Engineer: What does the starting design look like on its target, a bacterial bAvd-like domain-containing protein?

The target sequence is: MNHIPIFAKTYDLLLWLTPTTLKYPREHRFALALRTQQAAFEFNELIVLARKTRDKRDLLLRADARLEQVRLYLRLAHDLKLLNLRQYEYAGRLVAEIGALLGDWMQRVGAQPRGGNDEPR

The starting design, a 73-residue minibinder, is: MLTREEVLRTFRESPRLLFAFGRVVMAAARVFQSLGDPEAFRESVRKLEEVLRSLTPEERSFALQAFYVHNLE

Predicted complex (target, then binder):
């Protein structure tokens, strides 16, 4: 488990994120904290399932969407001053590392996170 | 009942209990997201009940207490 980088880094993210969002003020726990936790745990579930599944393309694309949600919610948390700069930079590096590993995996299986036939504007 | 500090320590010490909490979070979040749609709400509640049933008594007790401390107080 911990010797495969994407899984190890995702575990580190969950271990950091779960207690960190617990410390948000009450007015942000139900919406922002809960949604951030949900996205991160769903991301982990999708990559675990993709490892066990022959046709991984859809699972990895769905995982990529969840990771983008995590990135967005952490940025929003920082903009709302729920994360200090040091926390936000740590989370950003970790999410970027996970994203790079996911991108490499998607390329190996022929999944396209973007740049397909229908790029949004 | 577990204190906030005990919950945070348990997350660090037990991956099994961290992921039990995560399963409850994912299911509970869907219940809250479905409050405006009675059919989706009933389905989300059934799925949350299934998650809770699949947990050991220790996992269920911890996950519910952690969810209360974290989201409901």

Analyst: Every structure and outcome here is computed, with nothing measured. The binder's helix 2 lies along a helical face of the target. Its Leu18, Phe19, Phe21 and Met26 surround target Phe41, its Arg30 forms a salt bridge with target Glu42, and its Gln33 hydrogen-bonds to target Gln38. Helices 1 and 4 both reach target Leu22.

Engineer: With that as the baseline, what about Leu18 to Trp and Ala29 to Gln in the binder?

Analyst: Leu18 rests against target Tyr11, Thr18 and Phe41, and Ala29 against target Leu34 and Gln38. The design ranks far lower, with no reliable placement on the target. Both side chains grow, so crowding is plausible, though either could be responsible.

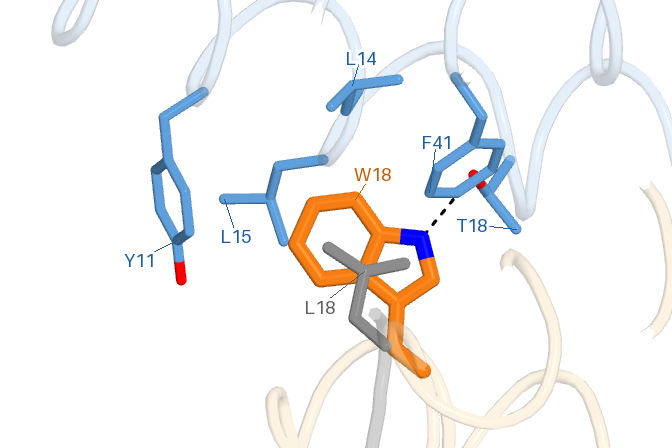
Leu18 to Trp, with the old side chain gray, the new one orange, and target Tyr11, Thr18, Phe41 and their neighbors blue. Throughout, dashed lines are the polar contacts of just the one model drawn; only those that persist from model to model count as bonds in the text.

Engineer: How do Leu8 to Lys and Pro15 to Val fare?

Analyst: Leu8 touches target Pro19 and Leu22, while Pro15 meets target Tyr11. The pair is strongly disfavored by the calculation, and no dependable pose emerges. A charge on a nonpolar patch may be costly, as may losing proline near the start of helix 2.

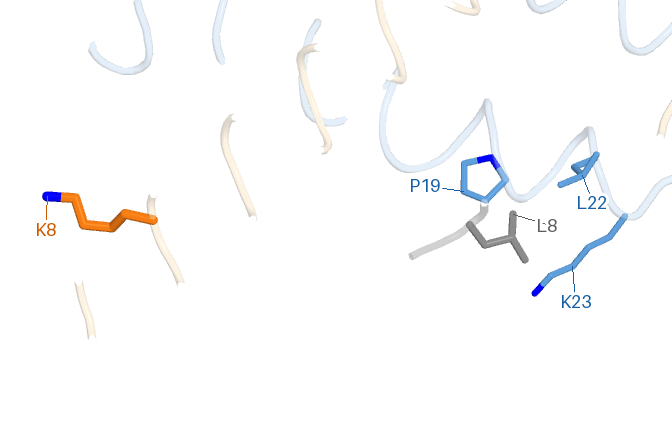
Leu8 to Lys, laid onto the earlier design's pose, near target Pro19, Leu22 and Lys23.

Engineer: And Gln33 to Lys alone?

Analyst: Gln33 has that hydrogen bond to target Gln38. The substitution is expected to hurt. Lysine loses the bond and sits near target Arg35, probably trading an attraction for repulsion between positive charges.

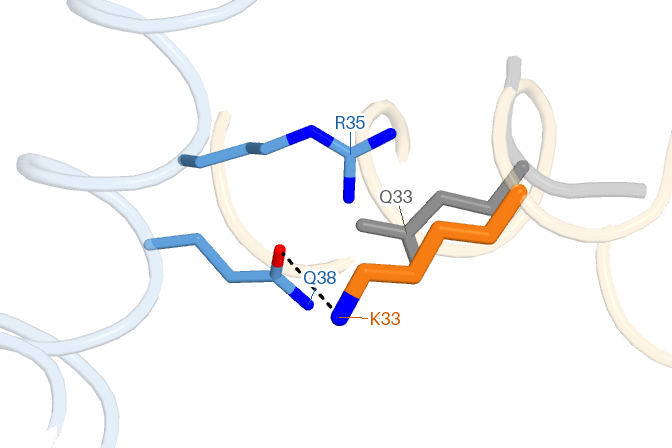
Gln33 to Lys beside target Arg35 and Gln38.

Engineer: What happens with Met26 to Arg and His70 to Met?

Analyst: Met26 contacts target Phe41 and Glu42. His70 contacts target Thr21 and Leu22 and hydrogen-bonds to target Gln37. The design ranks about the same, so the baseline stays. Arg26 additionally reaches target Glu45, Met70 lies against target Thr18 and Leu22, and binder Asn71 takes over the bond to target Gln37. Binder Arg4, Leu18 and Phe19 lose contacts, so gains and losses may cancel.

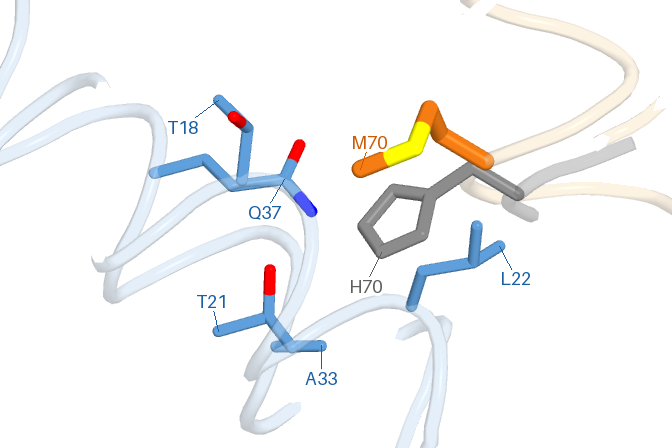
His70 to Met among target Thr18, Thr21, Leu22 and Gln37.

Engineer: What does Asn71 to Leu do?

Analyst: In the baseline, Asn71 only grazes target Arg29 and Leu34. This design is predicted to bind better and becomes the baseline. Leu71 settles against target Phe30, whose ring likely suits a nonpolar neighbor better than a small amide.

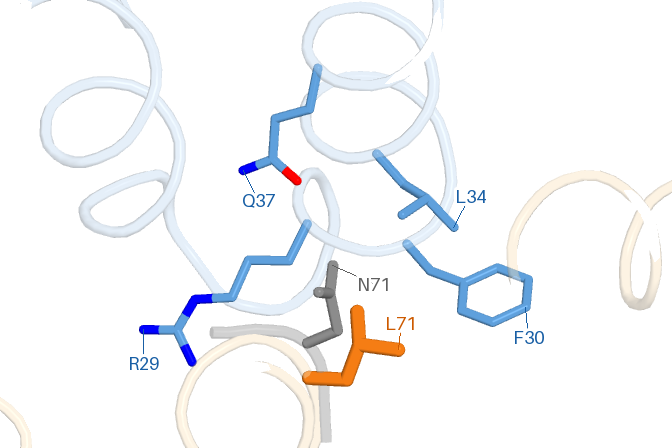
Asn71 to Leu near target Arg29, Phe30 and Leu34.

Engineer: How about Phe11 to Gln with Met26 to Ile?

Analyst: Phe11 leans on target Thr18, and Met26 on target Phe41 and Glu42. The pair ranks higher, and both are carried forward. Gln11 keeps its predecessor's contact, while Ile26 adds target Glu45 and binder Val25 gains target Gln38, though some other packing is lost. Branched isoleucine may fit this surface better, but the credit cannot be divided.

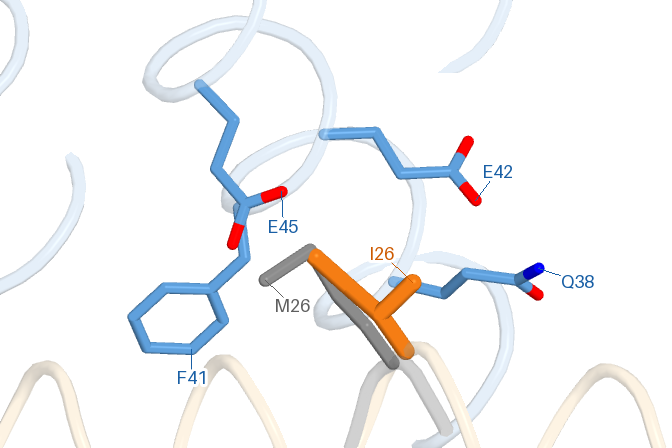
Met26 to Ile with target Phe41, Glu42 and Glu45.

Engineer: What comes of Leu8 to Asp and Val25 to Met?

Analyst: Leu8 covers target Pro19 and Leu22, and Val25 meets target Gln37 and Gln38. The design is predicted to bind much worse. Met25 extends to target Leu34 and Phe41, but Asp8 hardly reaches the patch leucine covered. Losing that nonpolar packing may outweigh the gain, or methionine may crowd its site.

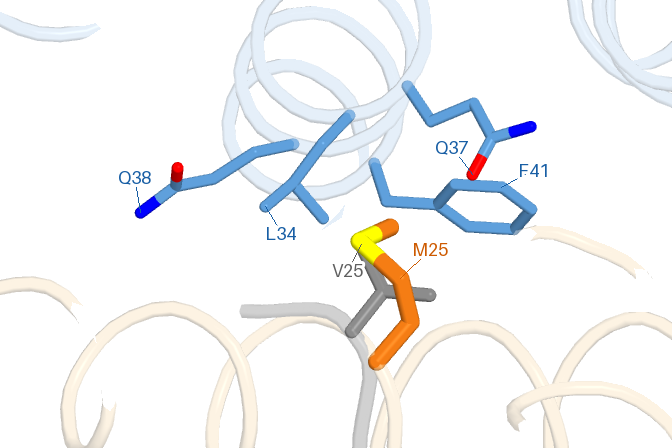
Val25 to Met among target Leu34, Gln37, Gln38 and Phe41.

Engineer: And Gln11 to Ser with Glu73 to Trp?

Analyst: Gln11 touches target Thr18, and the backbone of terminal Glu73 hydrogen-bonds to target Arg26. This ranks far worse. Ser11 merely brushes target Tyr11 and Leu15, and Trp73 moves the backbone bond to target Arg29. Binder Phe19, Phe21 and His70 also lose contacts, suggesting a wider shift that either substitution could cause.

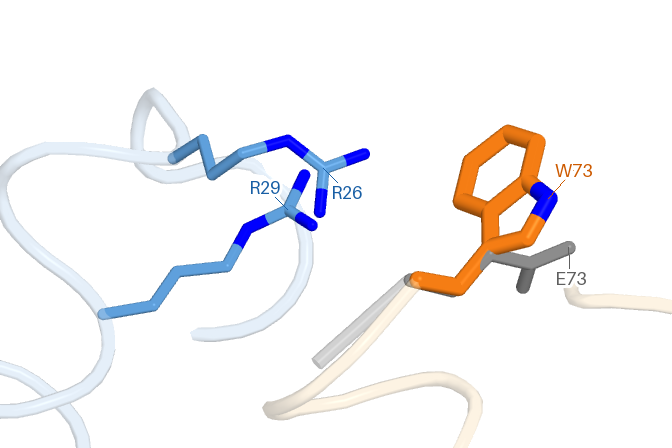
Glu73 to Trp near target Arg26 and Arg29.

Engineer: What about Leu18 to Phe and Ile26 to Met?

Analyst: Leu18 now sits against target Tyr11 and Phe41, and Ile26 against target Phe41, Glu42 and Glu45. The calculation disfavors the pair. Phe18 adds target Leu14, Leu15 and Thr18, but Met26 gives up target Glu45, and binder Arg4 loses its hydrogen bond to the backbone of target Leu22. The larger ring may gain local contact at the expense of the overall fit.

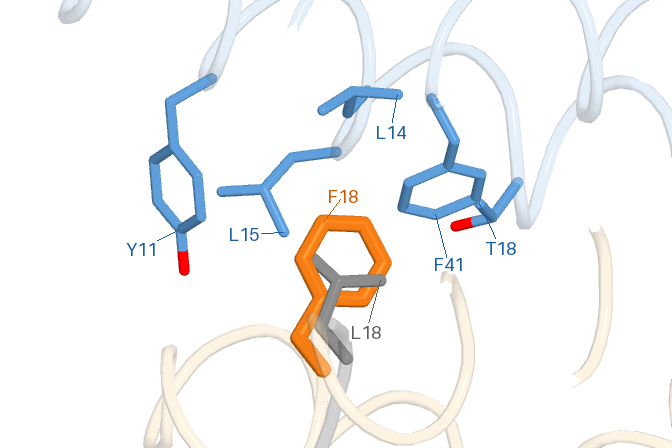
Leu18 to Phe with target Tyr11, Leu14, Leu15, Thr18 and Phe41.

Engineer: How do Leu71 to Arg and Leu72 to Phe compare with the baseline?

Analyst: Leu71 contacts target Phe30 and Leu34, and the Leu72 backbone hydrogen-bonds to target Arg26. The pair is expected to help, and this design becomes the baseline. Arg71 keeps the packing and adds hydrogen bonds to target Gln37 and the backbone of target Arg29, while Phe72 meets target Phe30. Arginine's long stem probably stands in for leucine while its tip finds polar partners, though the aromatic contact may matter too.

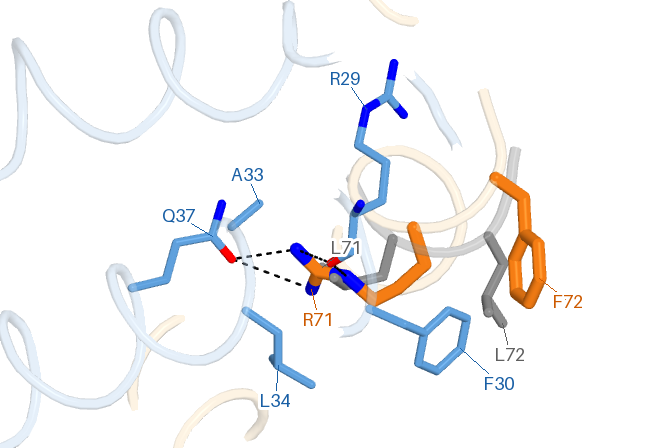
Leu71 to Arg and Leu72 to Phe beside target Arg29, Phe30, Leu34 and Gln37.

Engineer: What of Leu8 to Pro with Phe67 to Tyr?

Analyst: Leu8 spans target Pro19 and Leu22, and Phe67 rests on target Leu34. The design ranks lower. Pro8 retains only target Leu22, and Tyr67 scarcely reaches target Leu34. Both nonpolar contacts thin out, and proline may also distort helix 1.

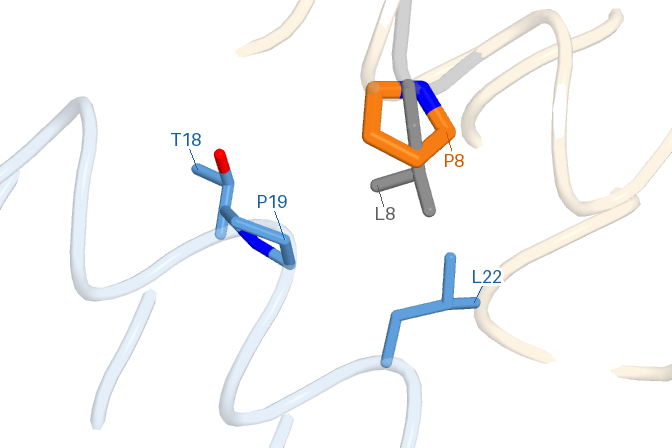
Leu8 to Pro near target Thr18, Pro19 and Leu22.

Engineer: And Phe21 to Arg with Arg30 to Met?

Analyst: Binder Phe21 lies against target Gln37 and Phe41, and binder Arg30 pairs with target Glu42. The design ranks far lower and has no trustworthy pose. Putting a charge into the nonpolar cluster and removing the salt bridge could each explain that.

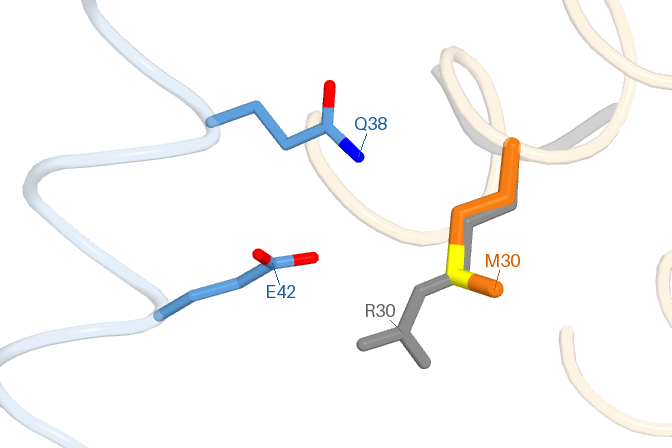
Arg30 to Met, laid onto the earlier design's pose, with target Gln38 and Glu42.

Engineer: What does Ile26 to Lys do by itself?

Analyst: Ile26 touches target Phe41, Glu42 and Glu45. Lysine is expected to hurt greatly, despite the nearby glutamates, and the binder's placement becomes uncertain. Isoleucine's packing may matter more than charge pairing. Arginine is tolerated here in a different design, however, so positive charge alone is not a sufficient explanation.

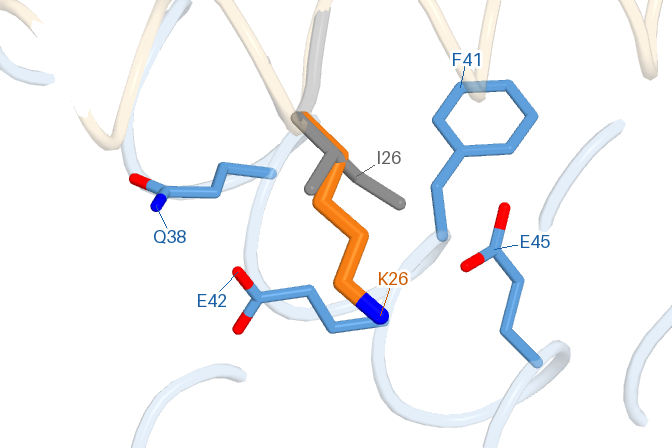
Ile26 to Lys, laid onto the earlier design's pose, beside target Phe41, Glu42 and Glu45.

Engineer: How about Gln11 to Arg?

Analyst: In this baseline, Gln11 only skims target Leu15 and Thr18. The substitution is strongly disfavored. Arg11 gains packing against target Thr18, but binder Phe19 loses target Leu14 and Phe41, and binder Arg4 loses target Leu22. Accommodating the long side chain may displace more useful contacts.

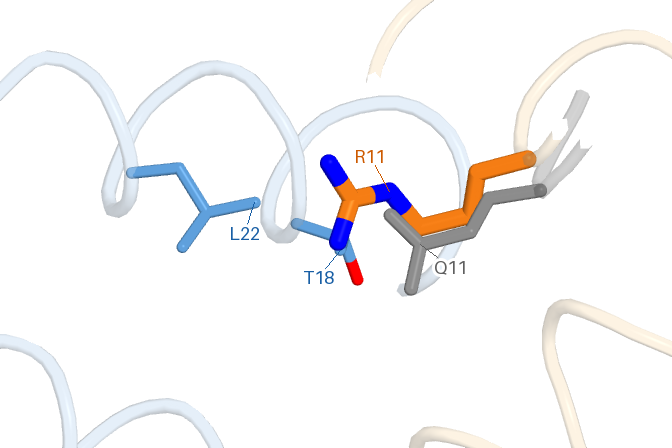
Gln11 to Arg near target Thr18 and Leu22.

Engineer: What happens with Arg4 to Tyr and Pro15 to Ile?

Analyst: Arg4 touches target Leu22, close to the like charge of target Arg29, and Pro15 meets target Tyr11. The design is predicted to bind far worse. Ile15 keeps its partner, but Tyr4 finds no stable contact, and binder Leu8 leaves target Pro19 and Leu22. Helix 1 seems to lose its seat, through either substitution or both.

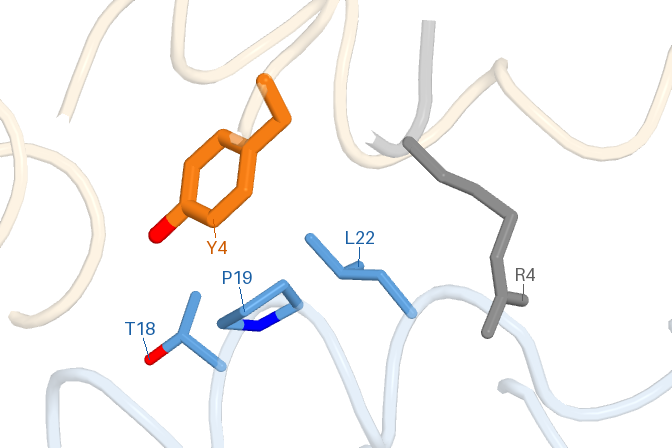
Arg4 to Tyr, with the old binder laid onto the new pose, near target Thr18, Pro19 and Leu22.

Engineer: And Ile26 to Val with Phe67 to Gly?

Analyst: Ile26 spans target Phe41, Glu42 and Glu45, and Phe67 covers target Leu34. This ranks much lower. Val26 falls short of target Glu45, and Gly67 makes no lasting contact. Lost packing is the likely cost, and glycine may also loosen helix 4.

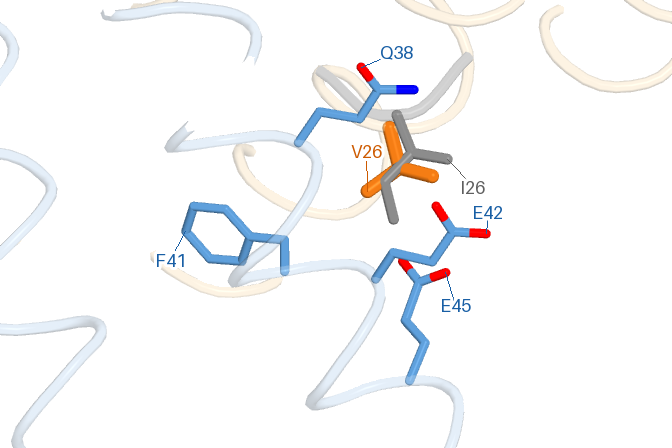
Ile26 to Val with target Phe41, Glu42 and Glu45.

Engineer: What about Arg4 to Glu and Phe32 to Val?

Analyst: Arg4 lies on target Leu22 near target Arg29, and Phe32 lies on target Phe30. The ranking is essentially unchanged, so the baseline stays. Glu4 keeps the packing without the like-charge pairing, while Val32 nearly loses target Phe30. Relieved repulsion might offset the lost ring contact, or neither may matter much.

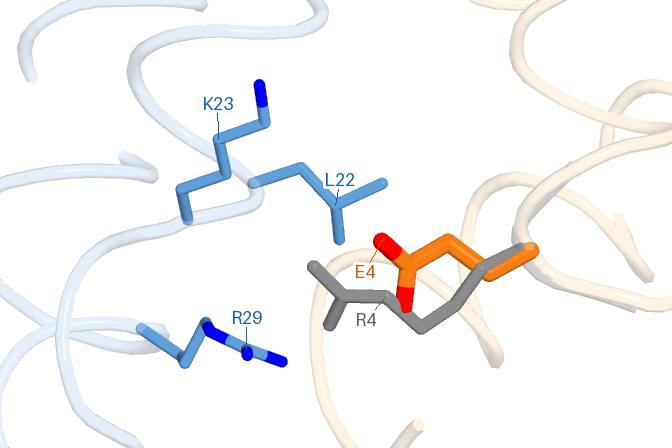
Arg4 to Glu beside target Leu22, Lys23 and Arg29.

Engineer: Which design ranks best overall?

Analyst: The one carrying Phe11 to Gln, Met26 to Ile, Asn71 to Arg and Leu72 to Phe. It ranks far higher than the start, and its interface is confidently predicted.

Its sequence is: MLTREEVLRTQRESPRLLFAFGRVVIAAARVFQSLGDPEAFRESVRKLEEVLRSLTPEERSFALQAFYVHRFE

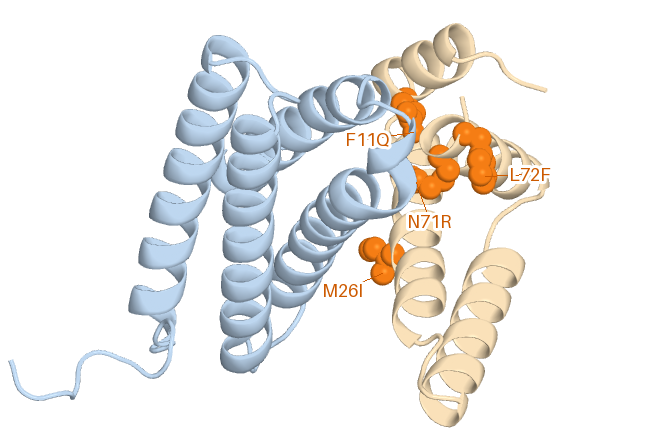
The whole final complex, with the target pale blue, the binder pale orange, and side chains that differ from the start as orange spheres.

Engineer: So what does this target want from a binder?

Analyst: The predictions favor a nonpolar helix 2 face around target Tyr11 and Phe41, built from binder Pro15, Leu18, Phe19, Phe21 and Ile26, with compact Val25 and Ala29 alongside. At its edge, binder Arg30 pairs with target Glu42, and neutral Gln33 bonds to target Gln38.

On helix 1, they favor Leu8 over target Pro19 and Leu22, with glutamine at position 11. On helix 4, they favor Phe67 and Phe72 against target Leu34 and Phe30, with His70 and Arg71 combining packing and hydrogen bonds around target Gln37.

The clearest things to avoid are lysine at binder positions 26 or 33 and arginine at 11, each disfavored alone. With less certainty, the paired substitutions argue against replacing Leu8 or Pro15, enlarging positions 18, 25 or 29, and stripping away the packing of Phe21 or Phe67.